# Substitutions in a minibinder directed at HmuV

The target was the hemin import ATP-binding protein HmuV from Corynebacterium.

Target sequence: MAARNWVRKRRPVGAMESGAVAPQQGQACSQTPAAVAGSPSLAAAGVESDAGVSSLDAPAVLEVSDLAVAVGPAKRRRIIVQDVSFHLSPGEVVGLIGPNGAGKSTLLAALSGDIAPAAGAIRYGGRPLAGLSDRLAAQHRAVMLQDTSVAFSYTVEDVVRMGRSAWPNEPAGDDSIVHEALRQVELLDYRDRDIATLSGGERARCAFARVIAQDTRLLLLDEPTAAMDIGHSEKTMALVRSLAAQGKAVLIVMHDLAAAARHCDRLILLAEHTVKAIGSPQTVCTAEHLSAAYQWPVAVHEHAGDIVIRPQQAPAPPVGG

Starting minibinder: MSKYEKALKELKKLLQEALDSGIITEEEKESFLKIFKRHFRHNGVDPKFMLEKLRKSLEKMRR

Computed backbone of the complex, before any changes:
């Protein structure tokens, strides 16, 4: 079962989006935007249609059931998250939000296979994560961590080509995949550069290109745009949505709540060691949910179809400040 | 012993030598080890390739 099935395009033809980053304006309503990836863009059509039935019948790409995760030495293990259940469907971009210390990175580590669950189960495409070899896990999911620093002496191309390591050698195909990934993140001219000479934003784009090159059904991204300016951040999010349009499932940790609400199909709000809300951005990003989770008064309203999230100002200090 | 286990043993040996010689700090040693395991686990990178890159990195740090 070759994972390379993901390189085939599944988009409609004819109405190919020639440019604009906002082709899916019709999803201003609440939830369940998963039914349509957009306007009736045509496929390279024949190719994607033969692979399948509508995504409504596809099994979940990631299933998480009653998950608990603990960290620390054996005598003093602490539960970081518990009672966590959710799934990701093909074509979804799901944002994981919540305050610092809520356990987002620990949850992501468990989903990646870095930490064994204390309880519950994780499945990739119906297959238990427990017992998968590191190579097989790397064929099912790609991970981008927030910390993109690299201690080893790698070139940009070395880093991106690591995405191909879990797959059988296919020199011509791998060269093409690596080239295209570098092009999509605008790092082709940097391919021979030592990673240590890059800015934080450039290293983040390089790490994202590696994720693209790994070409798995599941993407687990930890704040992939945190080090980027607004232009590169928006381009990266457009790439994330394009990958999802190809049938991938994406879980993305985001600190910027407005960006998460804008770019994600669903959000998971993690607070107080568990999932506090899950659903459309409109149902999750409420004043009640956000104020409770972030322990600060937060106002939420809509403007021009966008969710606007604003922390309220603190009252003036009582001592003549 | 697996290819990973052999490479991990050699990596630990090189890092300990670099630490003892003052080329790296304890924090840097732990960072190299963490990243080695992560690249293998997350990307399936050949452990021998990673070991070659470690040697290159240590050479640059010696100046």

All structures and binding effects here are model predictions, and experiments might show otherwise.

## The helix faces around target Phe152 and Tyr154

Design 1 introduced Phe36Leu + Phe49Leu + Lys53Arg into the starting binder, the initial template. Phe36 had grazed target Phe152, Phe49 had rested on target Asp158, and Lys53 had lain across target Phe152 and Tyr154 while pairing with Asp158. The design underperformed in silico and was dropped. Arg53 kept the salt bridge but left Phe152, and neither leucine made steady contact, suggesting that they lacked the reach of the rings.

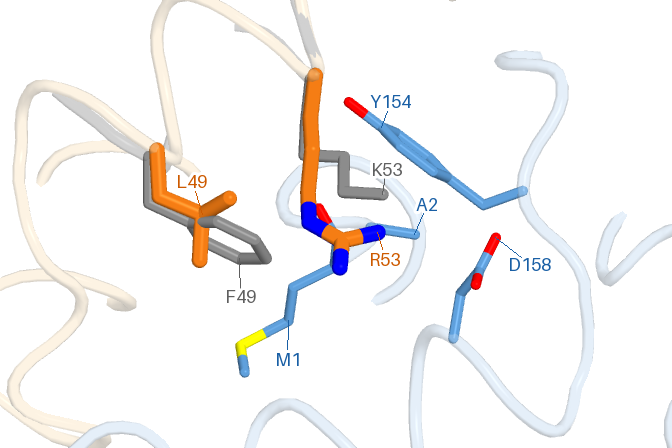
Lys53Arg and Phe49Leu near target Met1, Ala2, Tyr154 and Asp158, with the old binder overlaid on the new pose (old side chains gray, new orange, target blue). Here and below, any dashes link polar atoms that lie close in one sampled model; the text goes by what most predictions agree on, which may be fewer bonds.

Design 2 made Ser31Ala + Phe32Tyr + Ile35Gln in helix 2. Ser31 had brushed target Ala151, while the other two lay against target Ala151 and Phe152. The set was predicted to improve binding and became the template. Tyr32 and Gln35 preserved that packing and hydrogen-bonded to the target backbone at Ala151, with Gln35 also reaching Ser149. Satisfying this loop's polar backbone probably helped, although no substitution was isolated.

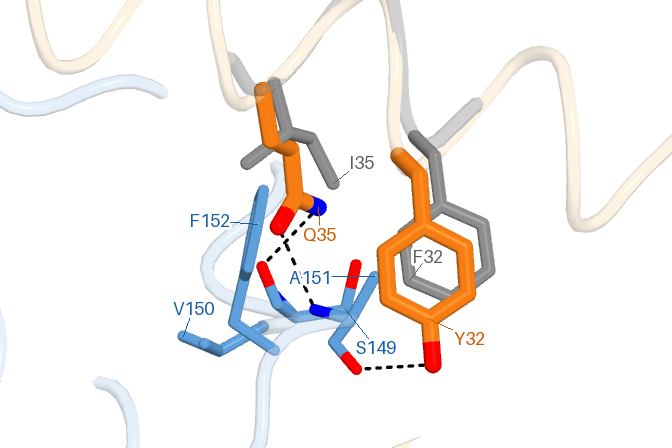
Ile35Gln and Phe32Tyr beside target Ser149, Val150, Ala151 and Phe152.

Design 3 combined Tyr32Val + Lys34Arg + Val45Arg. Tyr32 had engaged target Ala151 and Phe152, Lys34 had no steady partner, and Val45 had touched target Met162. Predicted to be severely damaging, the combination was discarded. It could not be placed reliably on the target, so blaming the lost ring or the new charge near methionine would be conjecture.

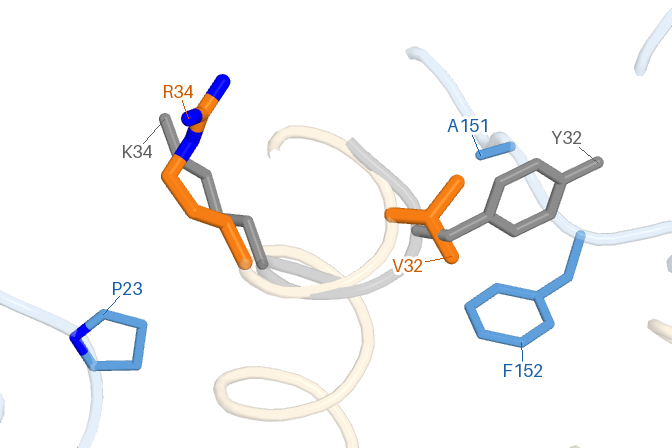
Tyr32Val and Lys34Arg overlaid on the earlier pose, near target Pro23, Ala151 and Phe152.

Design 4 carried only Gln35Lys, replacing a residue that bonded to the backbone of target Ser149 and Ala151 and lay along Val150 to Phe152. It was predicted to impair binding greatly, and glutamine stayed. Lysine bonded to Ser149 but lost the Ala151 bond and Phe152 contact, while binder His39 left target Tyr154 and Met162. A positive charge may fit poorly beside this largely nonpolar patch.

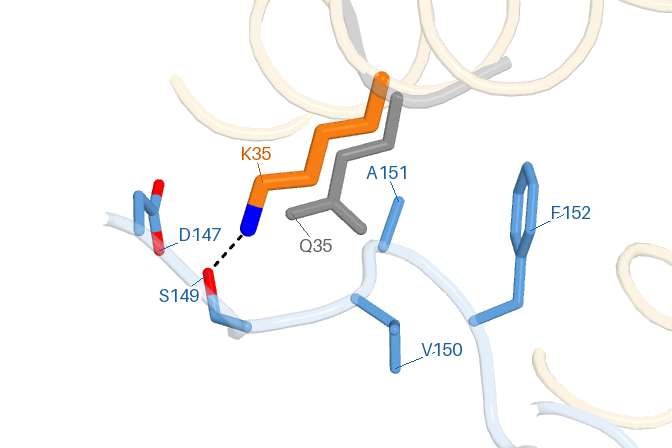
Gln35Lys with target Asp147 and Ser149 to Phe152.

## The end of helix 2 and the adjoining loop

In design 5, Asn43Thr altered a residue that touched target Met162 and hydrogen-bonded to target Gln214 and the Ala166 backbone. It outperformed the template in silico and was adopted. Threonine gave up the Gln214 bond, kept the other contacts and met target Arg210, while binder Arg41 gained a backbone bond to target Arg141. A compact, partly nonpolar side chain may seat this helix end better.

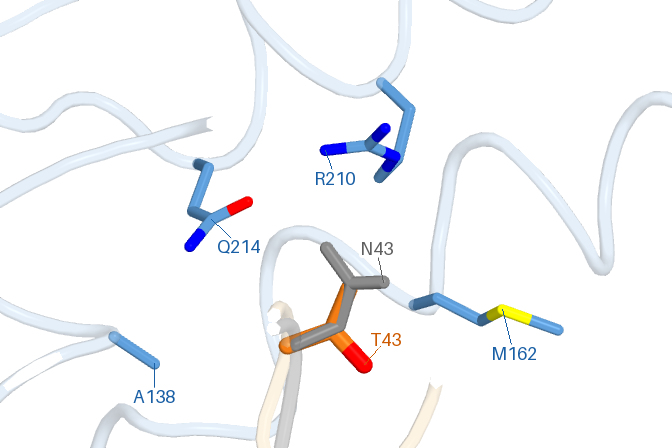
Asn43Thr among target Ala138, Met162, Arg210 and Gln214.

Design 6 was His42Ile. The histidine had hydrogen-bonded to target Asp114, nestled against Val143 and Leu145, and made backbone bonds with target Arg141 and Gln214. This substitution was expected to hurt badly and was rejected. Isoleucine retained the nonpolar contacts and the Arg141 bond but lost Asp114 and Gln214, implying that the site needs polar bonding as well as bulk.

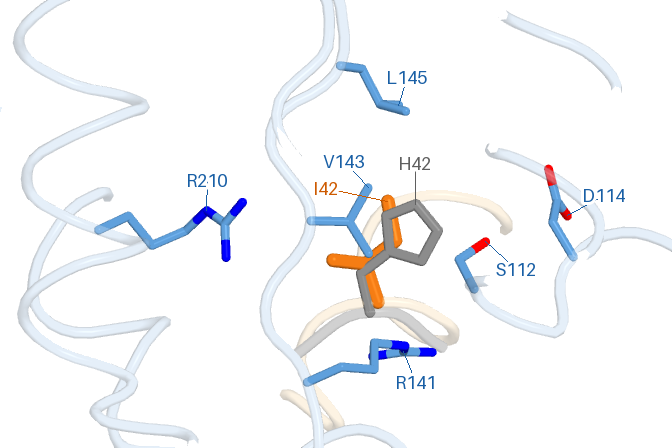
His42Ile among target Asp114, Arg141, Val143 and Leu145.

Design 7, Val45Thr, changed a loop residue resting on target Met162. It was predicted to be tolerated without benefit, so valine remained. Threonine made the same contact, probably because the two share a branched shape.

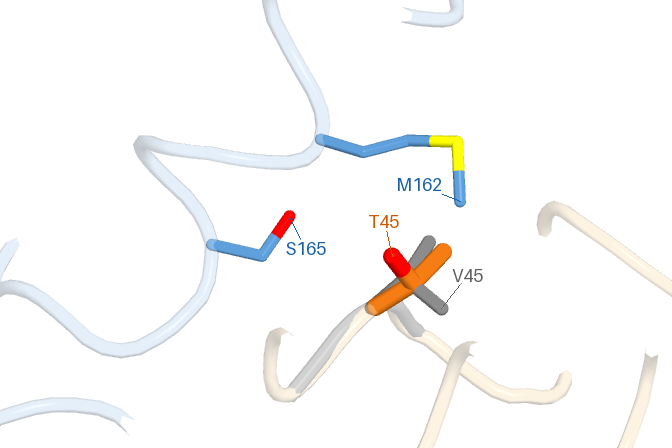
Val45Thr beside target Met162 and Ser165.

Design 8 introduced Gly44His where glycine had only skimmed target Ala138 and Ser165. Predicted to boost binding, it entered the template. Histidine lay against target Asp134, Arg135 and Ala166, plausibly covering unused surface. Contacts along helix 2 also rearranged, with binder Glu28, Ala31 and Tyr32 settling on target Val150 and Gln35 releasing target Ser149.

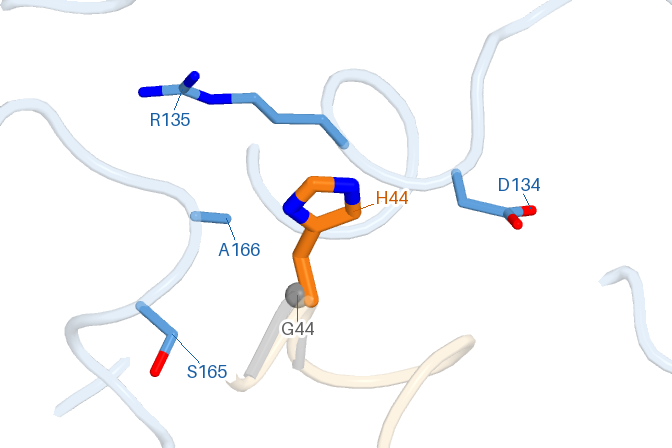
Gly44His with target Asp134, Arg135, Ser165 and Ala166.

## The surface from target Val150 to Met162

Design 9 comprised Gln35Leu + His39Thr + His44Gly. Gln35 had by now bonded to target Thr148 and the Val150 backbone, His39 had touched target Tyr154, and His44 had covered target Asp134, Arg135 and Ala166. The design roughly matched the template in silico and was not kept. Leu35 met target Val150 and Phe152, Thr39 met Met162, and Gly44 made little contact. New nonpolar packing may have offset the loss of His44 and the glutamine's bonds.

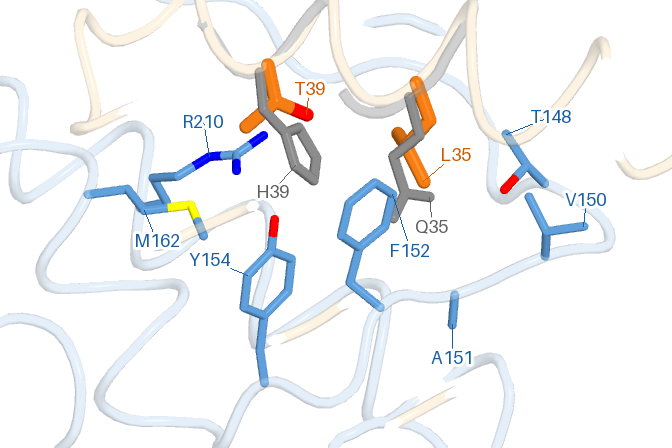
Gln35Leu and His39Thr near target Thr148, Val150, Phe152, Tyr154 and Met162.

Design 10 applied Ala31Trp + Thr43Tyr + Phe49Lys. Ala31 had touched target Val150, Thr43 target Met162 and Ala166, and Phe49 target Tyr154 and Asp158. It underperformed by a wide margin in silico and was set aside. Trp31 added target Ala151 and Tyr43 bonded to target Arg210, but the binder shifted and Lys49 found no steady partner. Added bulk, the lost Phe49 ring, or both could be responsible.

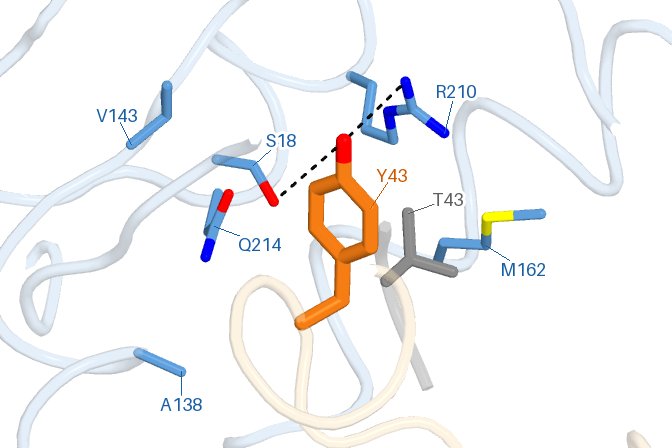
Thr43Tyr among target Val143, Met162, Arg210 and Gln214.

Design 11 carried Tyr32Leu + Gln35Trp + Leu54Tyr. All three original residues had bordered target Phe152, and Gln35 had also bonded to target Thr148 and Val150. The set was predicted to diminish binding, leaving the template unchanged. In a shifted pose, Trp35 traded those bonds for packing against target Val150, Tyr154 and Met162, while binder Leu11 and Phe36 lost Phe152. The larger rings may have crowded that cluster.

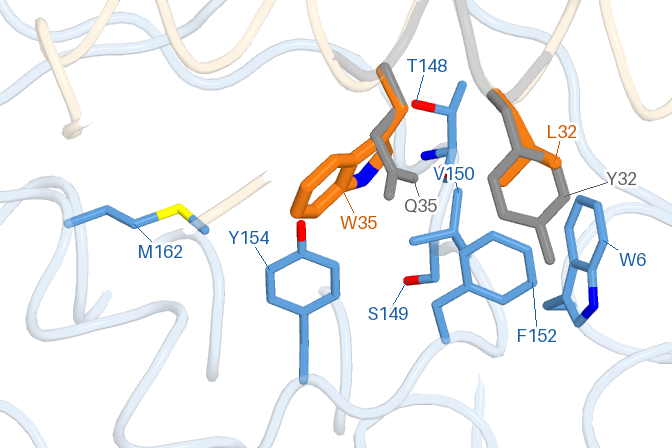
Gln35Trp and Tyr32Leu near target Val150, Phe152, Tyr154 and Met162, with the old binder overlaid on the new pose.

## Helix 1

Design 12, Glu10Gln, neutralized a residue lacking steady target contact. Predicted binding was essentially unchanged, and glutamate was retained. Glutamine found no partner either, so this charge seemed to matter little.

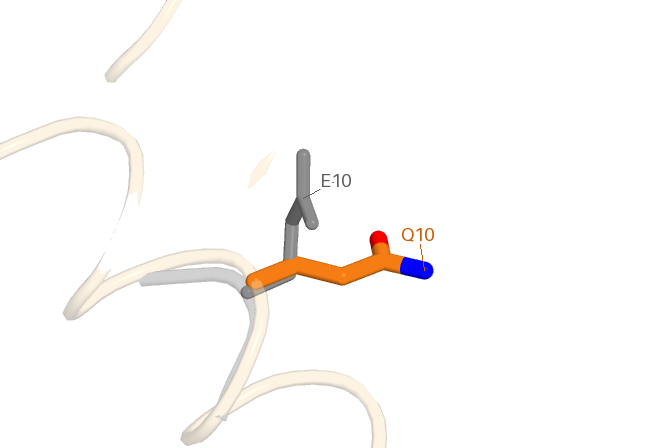
Glu10Gln, with no target residue near enough to draw.

In design 13, Lys6Arg replaced another residue without a lasting target partner. It performed on a par with the template in silico and was not adopted. Arginine kept the charge and also stayed off the target, which likely explains the tie.

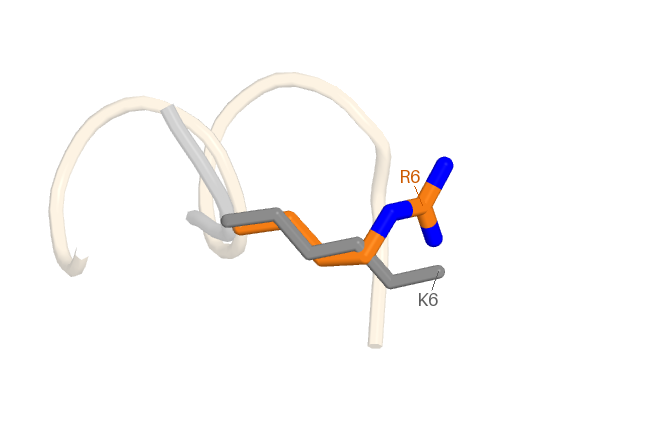
Lys6Arg, with no target residue within drawing range.

## The region around target Asp114, Asp134 and Arg210

Design 14 combined Arg41Gln + Lys53Asn + Ser57Glu. Arg41 had formed salt bridges with target Asp114 and Asp134, Lys53 had paired with target Asp158, and Ser57 had bonded to the target Ala151 backbone. The substitutions were expected to hurt and were dropped. All these interactions disappeared and the binder moved, although Gln41 made a backbone bond to target Arg141. Removing two positive charges and adding a negative one probably suited the acidic partners poorly.

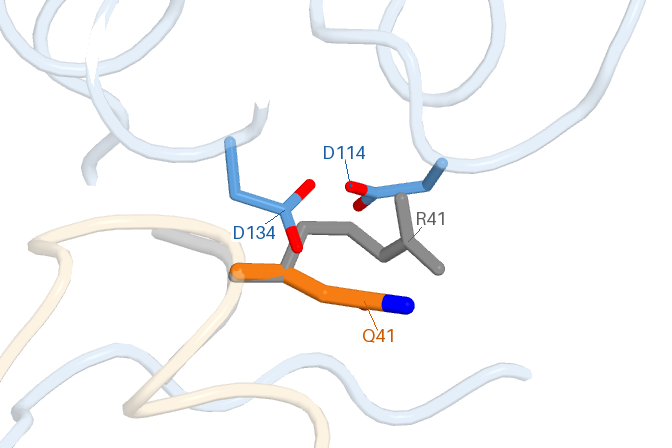
Arg41Gln beside target Asp114 and Asp134, with the old binder overlaid on the new pose.

Design 15 made Thr43Trp alone, where threonine had touched target Met162 and bonded backbone to backbone with Ala166. It underperformed in silico, so threonine stayed. Tryptophan kept both contacts and added target Arg210 and Gln214, but binder Glu28, Ala31 and Tyr32 came off target Val150. Accommodating the large ring may have disturbed packing farther along the helix.

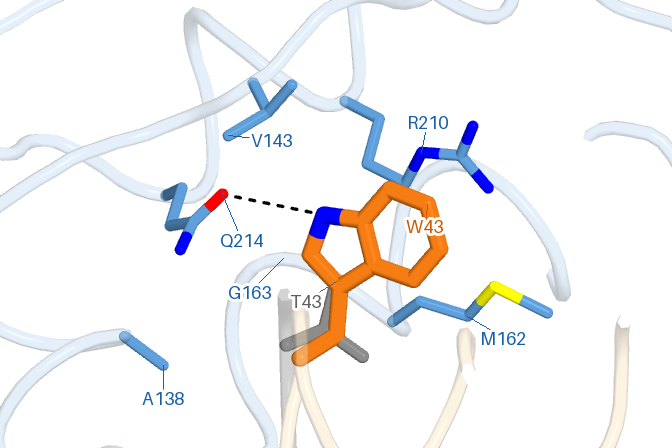
Thr43Trp among target Val143, Met162, Arg210 and Gln214.

Design 16 introduced Phe36Tyr + Arg41Leu + Leu54Arg. Phe36 and Leu54 had flanked target Phe152, and Arg41 had bridged target Asp114 and Asp134. The trio was predicted to be highly damaging and was rejected. The binder shifted, Tyr36 lost steady contact, and Leu41 and Arg54 only grazed the target. The lost salt bridges and a charge in the nonpolar cluster were both plausible causes.

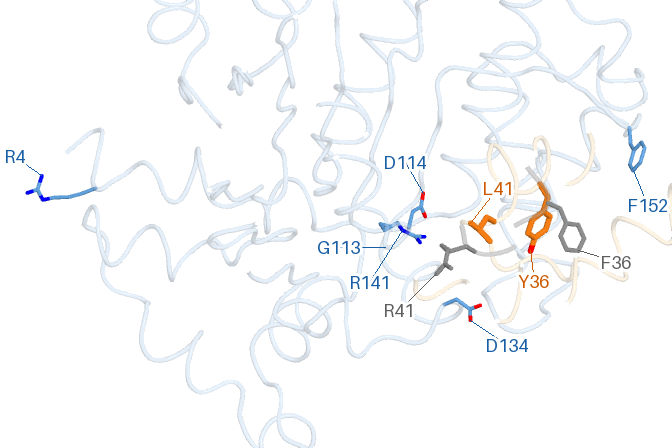
Arg41Leu and Phe36Tyr with target Asp114, Asp134, Arg141 and Phe152.

Design 17 was Tyr32Val + Phe36Tyr + Arg41Ala, replacing two rings that contacted target Phe152 and the arginine paired with target Asp114 and Asp134. It was predicted to impair binding and was not retained. Val32 still touched Phe152, but Tyr36 did not, and the salt bridges vanished. The binder's N-terminus met target Gly113 and Asp114 in an altered pose, perhaps because the original anchors had weakened.

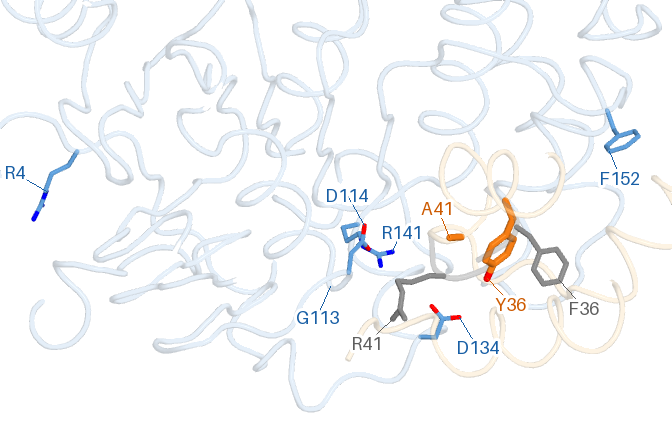
Arg41Ala and Phe36Tyr with target Gly113, Asp114, Asp134 and Phe152.

## The whole interface

Design 8 was the best overall, carrying Ser31Ala + Phe32Tyr + Ile35Gln + Asn43Thr + Gly44His. It far outperformed the starting binder in silico, and its interface was predicted with confidence.

Final minibinder: MSKYEKALKELKKLLQEALDSGIITEEEKEAYLKQFKRHFRHTHVDPKFMLEKLRKSLEKMRR

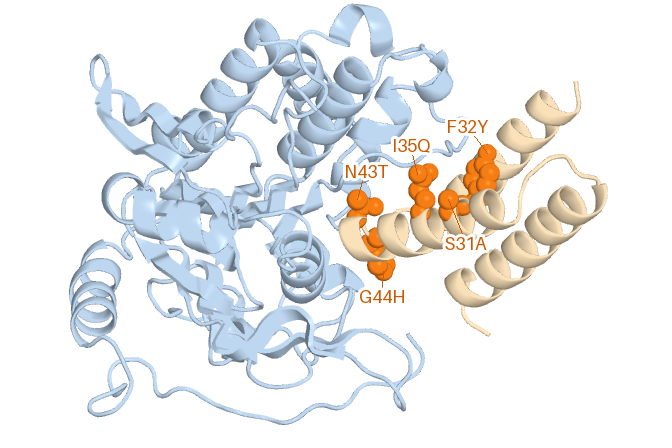
The final complex, with the target pale blue, the binder pale orange and side chains that differ from the start as orange spheres.

The predictions favored surrounding target Phe152 and Tyr154 with aromatic and aliphatic side chains, supplied by binder Leu11, Tyr32, Phe36, Phe49 and Leu54. They also favored positive charges at binder positions 41 and 53, opposite target Asp114, Asp134 and Asp158. Both conclusions rested on contacts and combined substitutions. Glutamine suited binder position 35, bonding to the target loop, though leucine was tolerated in one combination.

Single substitutions gave clearer guidance at the end of helix 2 and in its loop. There the predictions favored a hydrogen-bonding histidine at binder position 42, a compact threonine at 43, histidine over glycine at 44, and either valine or threonine at 45. They disfavored lysine at 35, isoleucine at 42 and a bulky ring at 43, as well as combinations that removed the Arg41 salt bridges or stripped packing from target Phe152.